User: Which surface of TsaE, a tRNA threonylcarbamoyladenosine biosynthesis protein from Bacteroidota, does this antibody Fv cover?

Target: MQIEIKKLETIQPAAREFIDQMGDRTVFAFYGGMGAGKTTFIKAVCKELGVTETVASPTFAIINEYKGGNGEPIYHFDFYRIHKLEEVFDFGYEDYLYSGHTCFIEWPELVEQILPENTVKLSIRETGDGSRIIESIS

Starting Fv: VH: QITLKESGPTLVKPTQTLTLTCTVSGFSLTSYGVNWIRQPPGKALEWLGVIYSKDIKFYNAAFMSRLTITKDNSKNQVVLTMNNMDPVDTATYYCARKGDDTIPYVFGYWGQGTLVTVSS VL: DIQMTQSPSSLSASVGDRVTITCKASQDIYEFLAWYQQKPGKAPKLLIYDATSLQTGVPDRFSGSGYGTDFTFTISSLQPEDIATYFCQQGLTLPPTFGQGTKLEIK

Co-folded model of the target and the binder:
């Protein structure tokens, strides 16, 4: 998978292309540092999936659940502020990651040991002209 | 007051199994993981593994074939077992816990360490 | 595994000097770098986490900076009690990995 976001105005077309390339895969882990555009892109994808709720990074809650346009749940994780892995184990992360429902994961680096084997790992990086590239790393 | 203390043999012969016990105080083993980290003389620290609640554990791939970490919550003890010891395994062995405000694999609390010598 | 490379391996300085130690990660670890002090025969002591955050009870002459792969540890005014070996450590991915250490001595 490789998707280019040349400028912010083209983020919705890039989100549609991402959805077309998802196939039957459900767990998507977004690698990249602060300010790479992960949350902004996840918002755009959620919008194309019919989410009408406010999409924001769940940094304090670890996970947000949204309702997609087809009524199916979408799970959005952010592990940036994870201080105790027991919180992840205790809330039953397996029930979400193995649910068969769409999962978007920010900061997967901090919890790589718990990701499902079939997780789609994606990097997002800024190019020299301010555009973004989203591409598979495994 | 949070404390960790390593105990066990200080001399082990090659091929023998090392068993070390970490006794903890001031926190619950149901709430925090305990890590094992070693330091060969004059060398860098090496992380060995961690045990969390519900018997969830992760090992350094370099050691996982001969490493077992177990615990007894009621005794506040975490046990490291390392098979087939070799002279290169001579090191000071520490148990450690994450710092209060750190990410999980940054260690704010350490035992005093115990030197284990592997020698004929 | 992420390799952590420290420079220099040893350093001599006078009381009152500004001391700087560098640490390079073999890949991007963002801010997830820690610095430890270790005195002979003692366990490591955490000084700095998240590259710049000072651990409770650590004097403010100690500081850290950096992001990504290149990190710096600074003692603004060296004190006699600062004789130790200093290690960097990445905590982002398993296994967490440590620098080889910088031995600091007083002239």
């Amino acid at each position: 998978m490789q998707i280019e976001i040349k400028k912010l105005e083209t983020i919705q077309p890039a989100a549609r292309e991402f959805i077309d390339q998802m196939g039957d895969r459900t767990v998507f882990a977004f690698y990249g540092g602060m300010g790479a555009g992960k949350t902004t892109f996840i918002k755009a994808v959620c919008k194309e999936l019919g989410v009408t709720e406010t999409v924001a990074s769940p940094t304090f809650a670890i996970i947000n659940e949204y309702k997609g346009g087809n009524g199916e749940p979408i799970y959005h994780f952010d592990f940036y502020r994870i201080h105790k892995l027991e919180e992840v184990f205790d809330f039953g992360y397996e029930d979400y990651l193995y649910s068969g429902h769409t999962c978007f994961i920010e900061w997967p680096e901090l919890v790589e040991q718990i990701l499902p084997e079939n997780t789609v790992k994606l990097s997002i990086r800024e190019t020299g002209d301010g555009s973004r590239i989203i591409e598979s790393i495994s | 007051q949070i404390t960790l203390k390593e105990s066990g043999p200080t001399l082990v012969k090659p091929t023998q199994t090392l068993t070390l016990t970490c006794t903890v105080s001031g926190f619950s083993l149901t709430s925090y993981g305990v890590n094992w980290i070693r330091q060969p003389p004059g060398k860098a620290l090496e992380w060995l593994g961690v045990i969390y609640s519900k018997d969830i554990k992760f090992y350094n791939a370099a050691f996982m074939s001969r490493l077992t970490i177990t615990k007894d919550n009621s005794k506040n003890q975490v046990v490291l077992t390392m098979n087939n010891m070799d002279p290169v395994d001579t090191a000071t062995y520490y148990c450690a816990r994450k710092g209060d405000d750190t990410i999980p694999y940054v260690f704010g609390y350490w035992g005093q360490g115990t030197l284990v010598t592997v020698s004929s | 595994d992420i390799q952590m490379t420290q420079s220099p391996s040893s350093l001599s300085a006078s009381v009152g000097d500004r001391v700087t130690i560098t640490c390079k990660a073999s890949q991007d670890i963002y801010e997830f770098l820690a610095w430890y002090q270790q005195k002979p025969g003692k366990a490591p002591k955490l000084l700095i986490y998240d590259a710049t955050s000072l651990q409770t009870g650590v004097p403010d002459r100690f500081s850290g900076s950096g992001y990504g792969t290149d990190f710096t540890f600074t003692i603004s005014s060296l004190q006699p009690e600062d004789i130790a070996t200093y290690f960097c450590q990445q905590g982002l991915t398993l296994p967490p990995t440590f620098g080889q250490g910088t031995k600091l001595e007083i002239k």

Advisor: It covers a patch of helices and adjoining loops, where exposed hydrophobic side chains lie among charged ones. All structures and outcomes here are computed predictions, and none is a measurement. Residues are numbered sequentially along each chain, not by an antibody scheme. Each round is compared with the incumbent, the best design so far.

User: What do heavy p.Tyr32Thr in CDR-H1 and light p.Tyr30Ala in CDR-L1 do?

Advisor: Together they are predicted to be harmful. In the incumbent, heavy Tyr32 rests against target Lys84, while light Tyr30 covers target Gly32, Gly33, Trp107 and Glu109, hydrogen-bonding to the last. The variant has no reliable binding pose, perhaps because small side chains leave that surface uncovered.

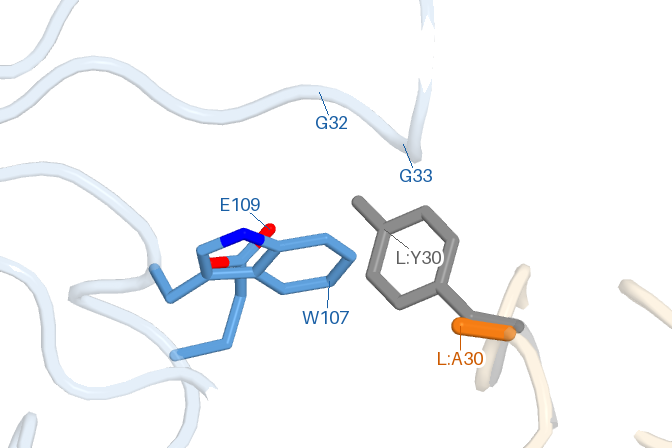
Light p.Tyr30Ala is overlaid on the incumbent's pose, with the old side chain gray, the new orange, and target Gly32, Gly33, Trp107 and Glu109 blue. These views use one predicted model apiece and draw its polar contacts as dashes; only those that persist from model to model count as bonds in the text.

User: What about heavy p.Tyr52Arg, p.Ser53Asn and p.Phe58Leu in CDR-H2?

Advisor: Predicted affinity is lower, and the variant cannot be placed with confidence. Heavy Tyr52 lies against target Leu85, Glu86 and Phe89, heavy Phe58 meets target Phe89 and Gln113, and heavy Ser53 grazes target Glu86 and Asp90. Aromatic rings probably suit this partly hydrophobic patch, though no substitution is isolated.

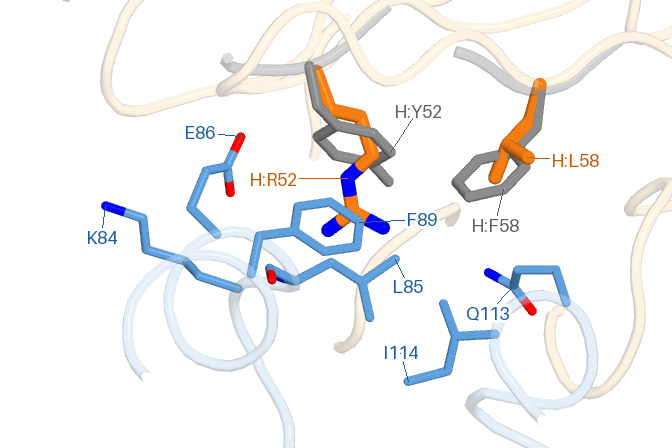
Heavy p.Tyr52Arg and p.Phe58Leu are overlaid on the incumbent's pose near target Leu85, Glu86, Phe89 and Gln113.

User: And heavy p.Ser31Thr in CDR-H1 with heavy p.Tyr105Thr in CDR-H3?

Advisor: The pair is predicted to destabilize the complex. Heavy Ser31 has a backbone hydrogen bond to target Lys84, and heavy Tyr105 touches target Leu85 and hydrogen-bonds to Gln113. Threonine lacks tyrosine's reach, but without a dependable pose the cause stays open.

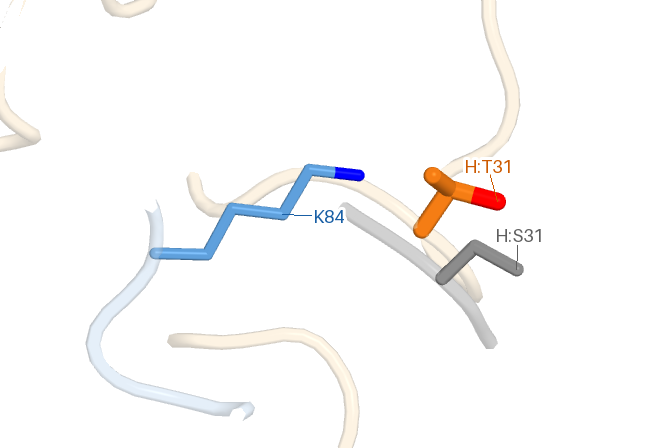
Heavy p.Ser31Thr appears beside target Lys84.

User: How do heavy p.Asp101Gly in CDR-H3 and light p.Leu92Pro in CDR-L3 fare?

Advisor: They are predicted to be harmful, leaving the binding geometry uncertain. Heavy Asp101 only brushes target His83, whereas light Leu92 sits against target Glu109 and Leu110. Glycine loosens a backbone and proline restricts it, so either loop might change shape.

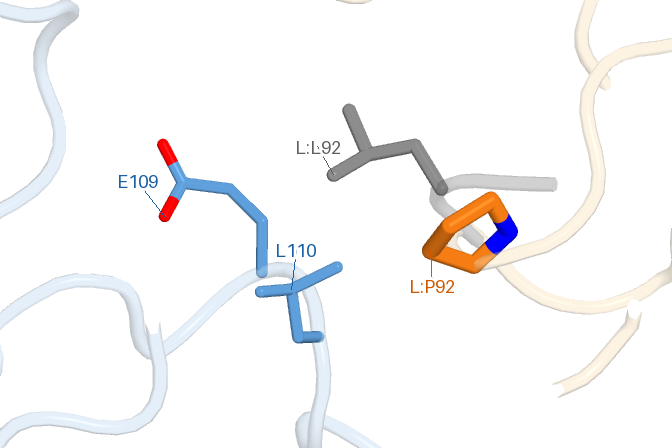
Light p.Leu92Pro is superimposed on the incumbent's pose by target Glu109 and Leu110.

User: What happens with heavy p.Pro104Ile and p.Tyr105Ser, both in CDR-H3?

Advisor: This round gives lower predicted affinity. Heavy Pro104 nestles against target His83 and Leu85, and heavy Tyr105 shares that leucine. No convincing pose emerges, and losing both rings may cost loop shape as well as packing.

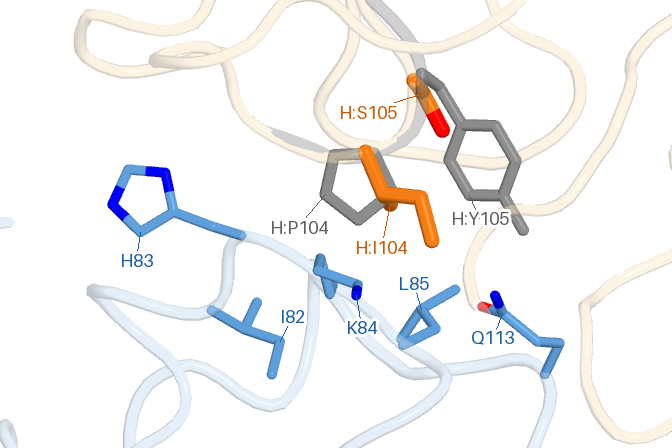
Heavy p.Pro104Ile and p.Tyr105Ser are laid over the incumbent's pose near target His83, Leu85 and Gln113.

User: And heavy p.Ile103Asn with p.Tyr105Asn in the same loop?

Advisor: These are predicted to destabilize the complex. Heavy Ile103 skims target Ile82, His83 and Leu110, while heavy Tyr105 reaches target Leu85 and Gln113. Making both small and polar may remove too much nonpolar surface at once, but the new contacts are unresolved.

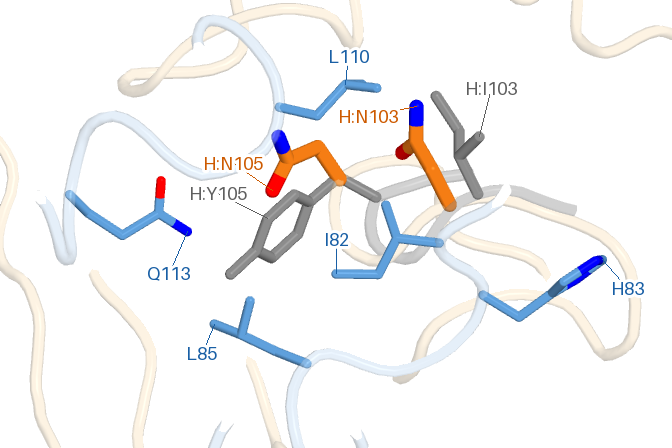
Heavy p.Ile103Asn and p.Tyr105Asn appear with target Ile82, His83, Leu85, Leu110 and Gln113.

User: What of heavy p.Gly33Pro in CDR-H1, light p.Phe32Ile in CDR-L1 and light p.Leu94Tyr in CDR-L3?

Advisor: The combination is predicted to be harmful and yields no trustworthy pose. The backbone of heavy Gly33 hydrogen-bonds to target Glu86, which proline, lacking an amide hydrogen, could prevent. Light Phe32 fits against target Tyr80, Trp107 and Leu110, and light Leu94 against target Gln113, so altered packing could equally be responsible.

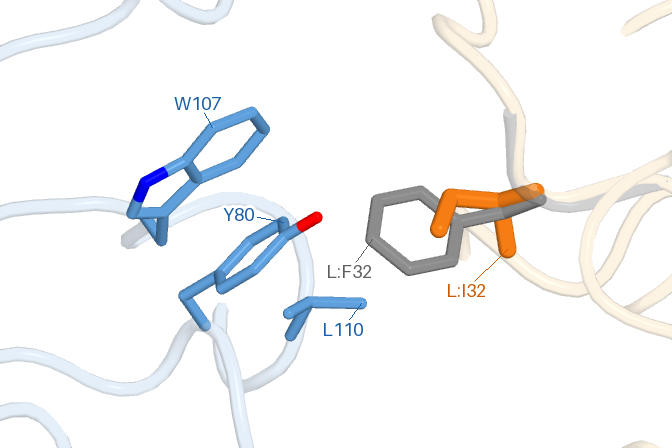
Light p.Phe32Ile is overlaid on the incumbent's pose beside target Tyr80, Trp107 and Leu110.

User: What does heavy p.Pro104Ile do alone?

Advisor: Predicted affinity is lower here too. Proline's fit against target His83 and Leu85 gives way to an uncertain pose. Since isoleucine is also nonpolar, proline's compact shape or backbone constraint probably matters.

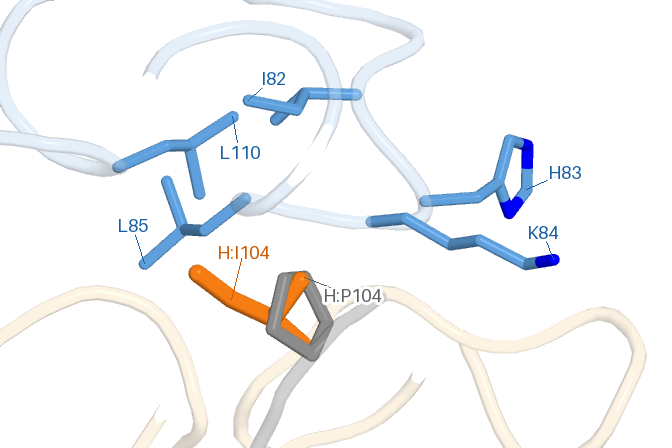
Heavy p.Pro104Ile is shown among target Ile82, His83, Lys84, Leu85 and Leu110.

User: How about heavy p.Thr30His in CDR-H1 with heavy p.Asp101Ala in CDR-H3?

Advisor: They are predicted to be harmful, so the starting design remains the incumbent. Heavy Thr30 has no lasting target contact, and heavy Asp101 scarcely reaches target His83. Those contacts do not explain why the variant lacks a reliable pose.

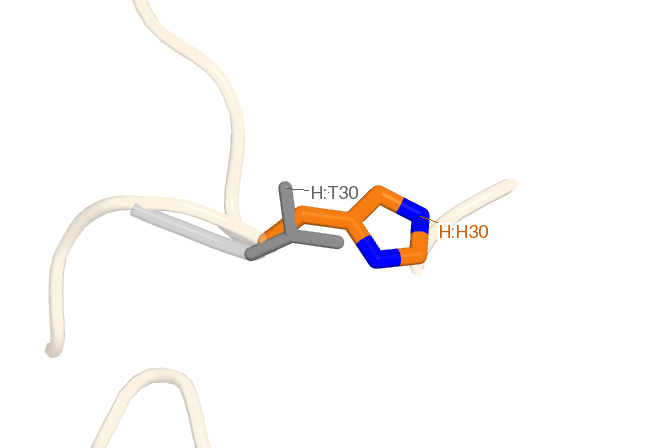
Heavy p.Thr30His is overlaid on the incumbent's pose, with no target residue near enough to draw.

User: And heavy p.Lys98Val, at the start of CDR-H3?

Advisor: Predicted affinity is much higher, and this becomes the incumbent. Lysine presses against target His83 and Lys84 and hydrogen-bonds to the His83 backbone, whereas valine hardly touches either. Heavy Ser53 gains packing and a backbone hydrogen bond with target Glu86. Heavy Pro104 now meets target Lys84, though it and heavy Tyr105 leave target Leu85. Removing a long, positive side chain beside target Lys84 plausibly relieves repulsion or crowding, outweighing the lost bond.

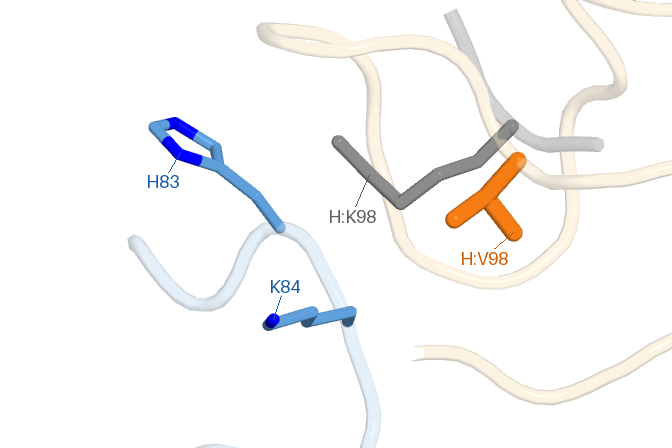
Heavy p.Lys98Val is shown beside target His83 and Lys84.

User: With that valine kept, what does heavy p.Pro104Gln do?

Advisor: It is predicted to destabilize the complex, so proline stays. Glutamine trades packing on target Ile82, His83 and Lys84 for hydrogen bonds to the backbones of target His83 and Leu110. Heavy Gly99 and Asp100 gain backbone bonds to target His83, but heavy Tyr105 loses its packing and hydrogen bond with target Leu110. New polar bonds must repay the cost of shedding water, and apparently do not replace proline's fit.

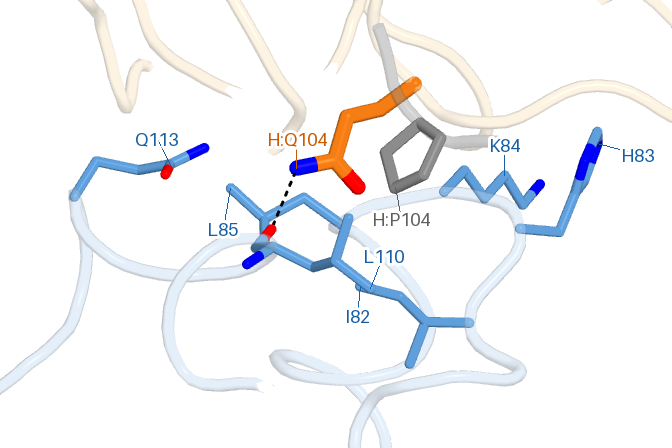
Heavy p.Pro104Gln appears with target Ile82, His83, Lys84 and Leu110.

User: What about heavy p.Ser31Glu with heavy p.Tyr105Asn?

Advisor: The pair is predicted to be helpful, and both carry forward. Heavy Glu31 keeps the backbone bond to target Lys84 and may add favorable charge nearby. Heavy Asn105 gives up tyrosine's contacts with target Leu110 and Gln113. Meanwhile, heavy Tyr52 gains a hydrogen bond to target Gln113, and heavy Asp101 and Thr102 gain backbone bonds to target His83. Neither substitution can be credited alone.

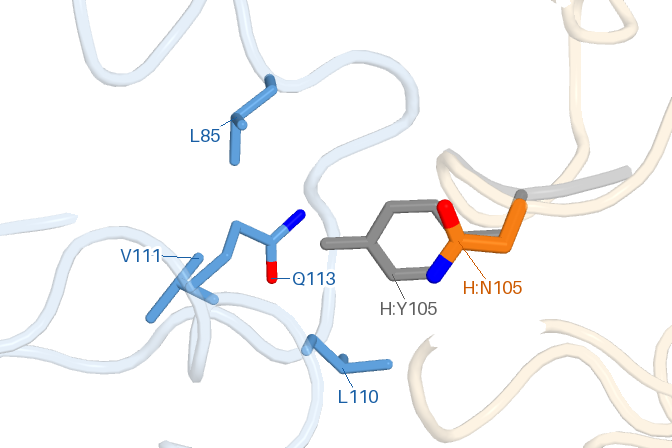
Heavy p.Tyr105Asn is shown with target Leu85, Leu110, Val111 and Gln113.

User: How do heavy p.Tyr32Val and light p.Leu92Arg compare?

Advisor: Predicted affinity is far lower, with no credible pose, and neither is kept. In the incumbent, heavy Tyr32 leans on target Lys84 and light Leu92 on target Glu109. Valine offers lysine neither a ring nor an opposite charge, and arginine may fit poorly despite the nearby glutamate.

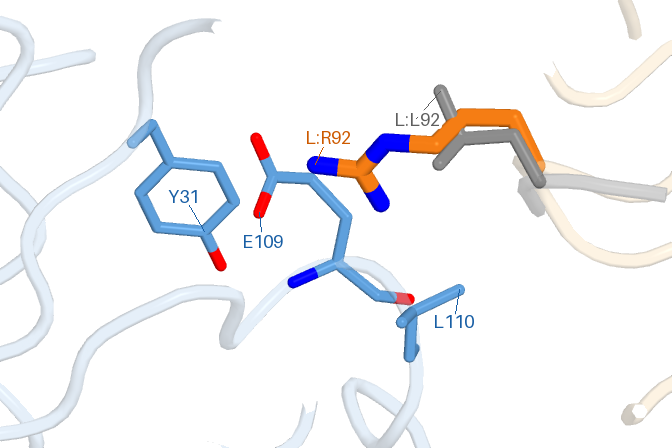
Light p.Leu92Arg is superimposed on the incumbent's pose near target Tyr31, Glu109 and Leu110.

User: And heavy p.Tyr32Asp, p.Ile103Gly and p.Asn105Tyr together?

Advisor: They are predicted to stabilize the complex, giving a new incumbent. Heavy Asp32 replaces packing on target Lys84 with a salt bridge. Heavy Gly103 gives up isoleucine's contact with target Leu110 and just grazes Ile82 and His83. The restored heavy Tyr105 covers target Leu110 and hydrogen-bonds to its backbone and to Gln113. Elsewhere, heavy Lys54 trades contact with target Phe89 for a salt bridge to Asp90, while heavy Tyr52 and Asp101 lose their recent hydrogen bonds. Charge pairing and repacking may both contribute.

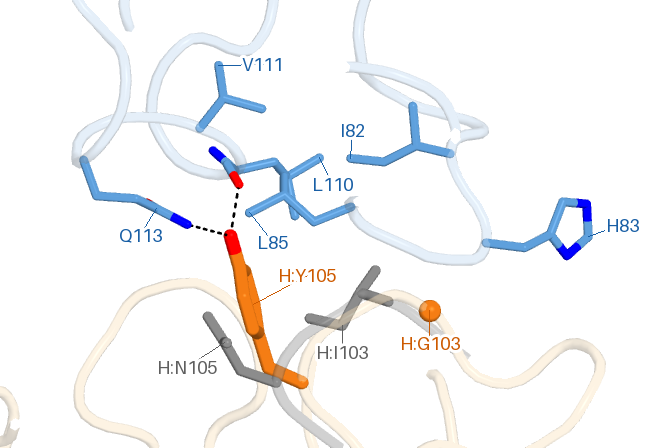
Heavy p.Asn105Tyr and p.Ile103Gly appear with target Ile82, His83, Leu110 and Gln113.

User: Which design ranks best overall?

Advisor: This last incumbent does, with predicted affinity far higher than at the start and a confidently modelled interface. It carries heavy p.Ser31Glu, p.Tyr32Asp, p.Lys98Val and p.Ile103Gly, and its light chain is unchanged.

Its sequence: VH: QITLKESGPTLVKPTQTLTLTCTVSGFSLTEDGVNWIRQPPGKALEWLGVIYSKDIKFYNAAFMSRLTITKDNSKNQVVLTMNNMDPVDTATYYCARVGDDTGPYVFGYWGQGTLVTVSS VL: DIQMTQSPSSLSASVGDRVTITCKASQDIYEFLAWYQQKPGKAPKLLIYDATSLQTGVPDRFSGSGYGTDFTFTISSLQPEDIATYFCQQGLTLPPTFGQGTKLEIK

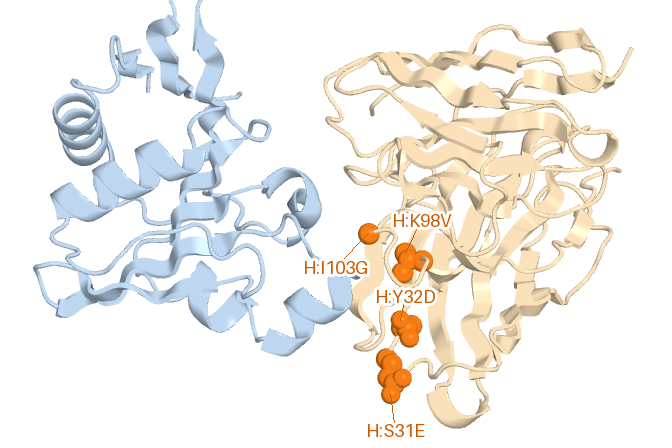
The whole complex shows the target in pale blue, the binder in pale orange and side chains differing from the start as orange spheres.

User: What does this target want from a binder?

Advisor: Around target His83 and Lys84, the predictions favor a small neutral side chain at heavy 98, the only gain isolated to one substitution, and proline at heavy 104. Acidic residues at heavy 31 and 32 and glycine at heavy 103 are favored within combinations.

They also favor keeping heavy Gly33 by target Glu86, aromatic heavy Tyr52 over target Leu85 and Phe89, and positive heavy Lys54 opposite target Asp90. The rings of light Tyr30 and Phe32 cover target Trp107, while light Leu92, light Leu94 and heavy Phe58 supply nonpolar packing along target Glu109, Leu110 and Gln113. That evidence comes from modelled contacts and grouped substitutions. Heavy Tyr105 suits target Leu110 and Gln113, although one improved variant does without it.

The predictions argue against lysine at heavy 98, isoleucine or glutamine at heavy 104 and, less certainly, proline or arginine at light 92 or the removal of several aromatic rings at once.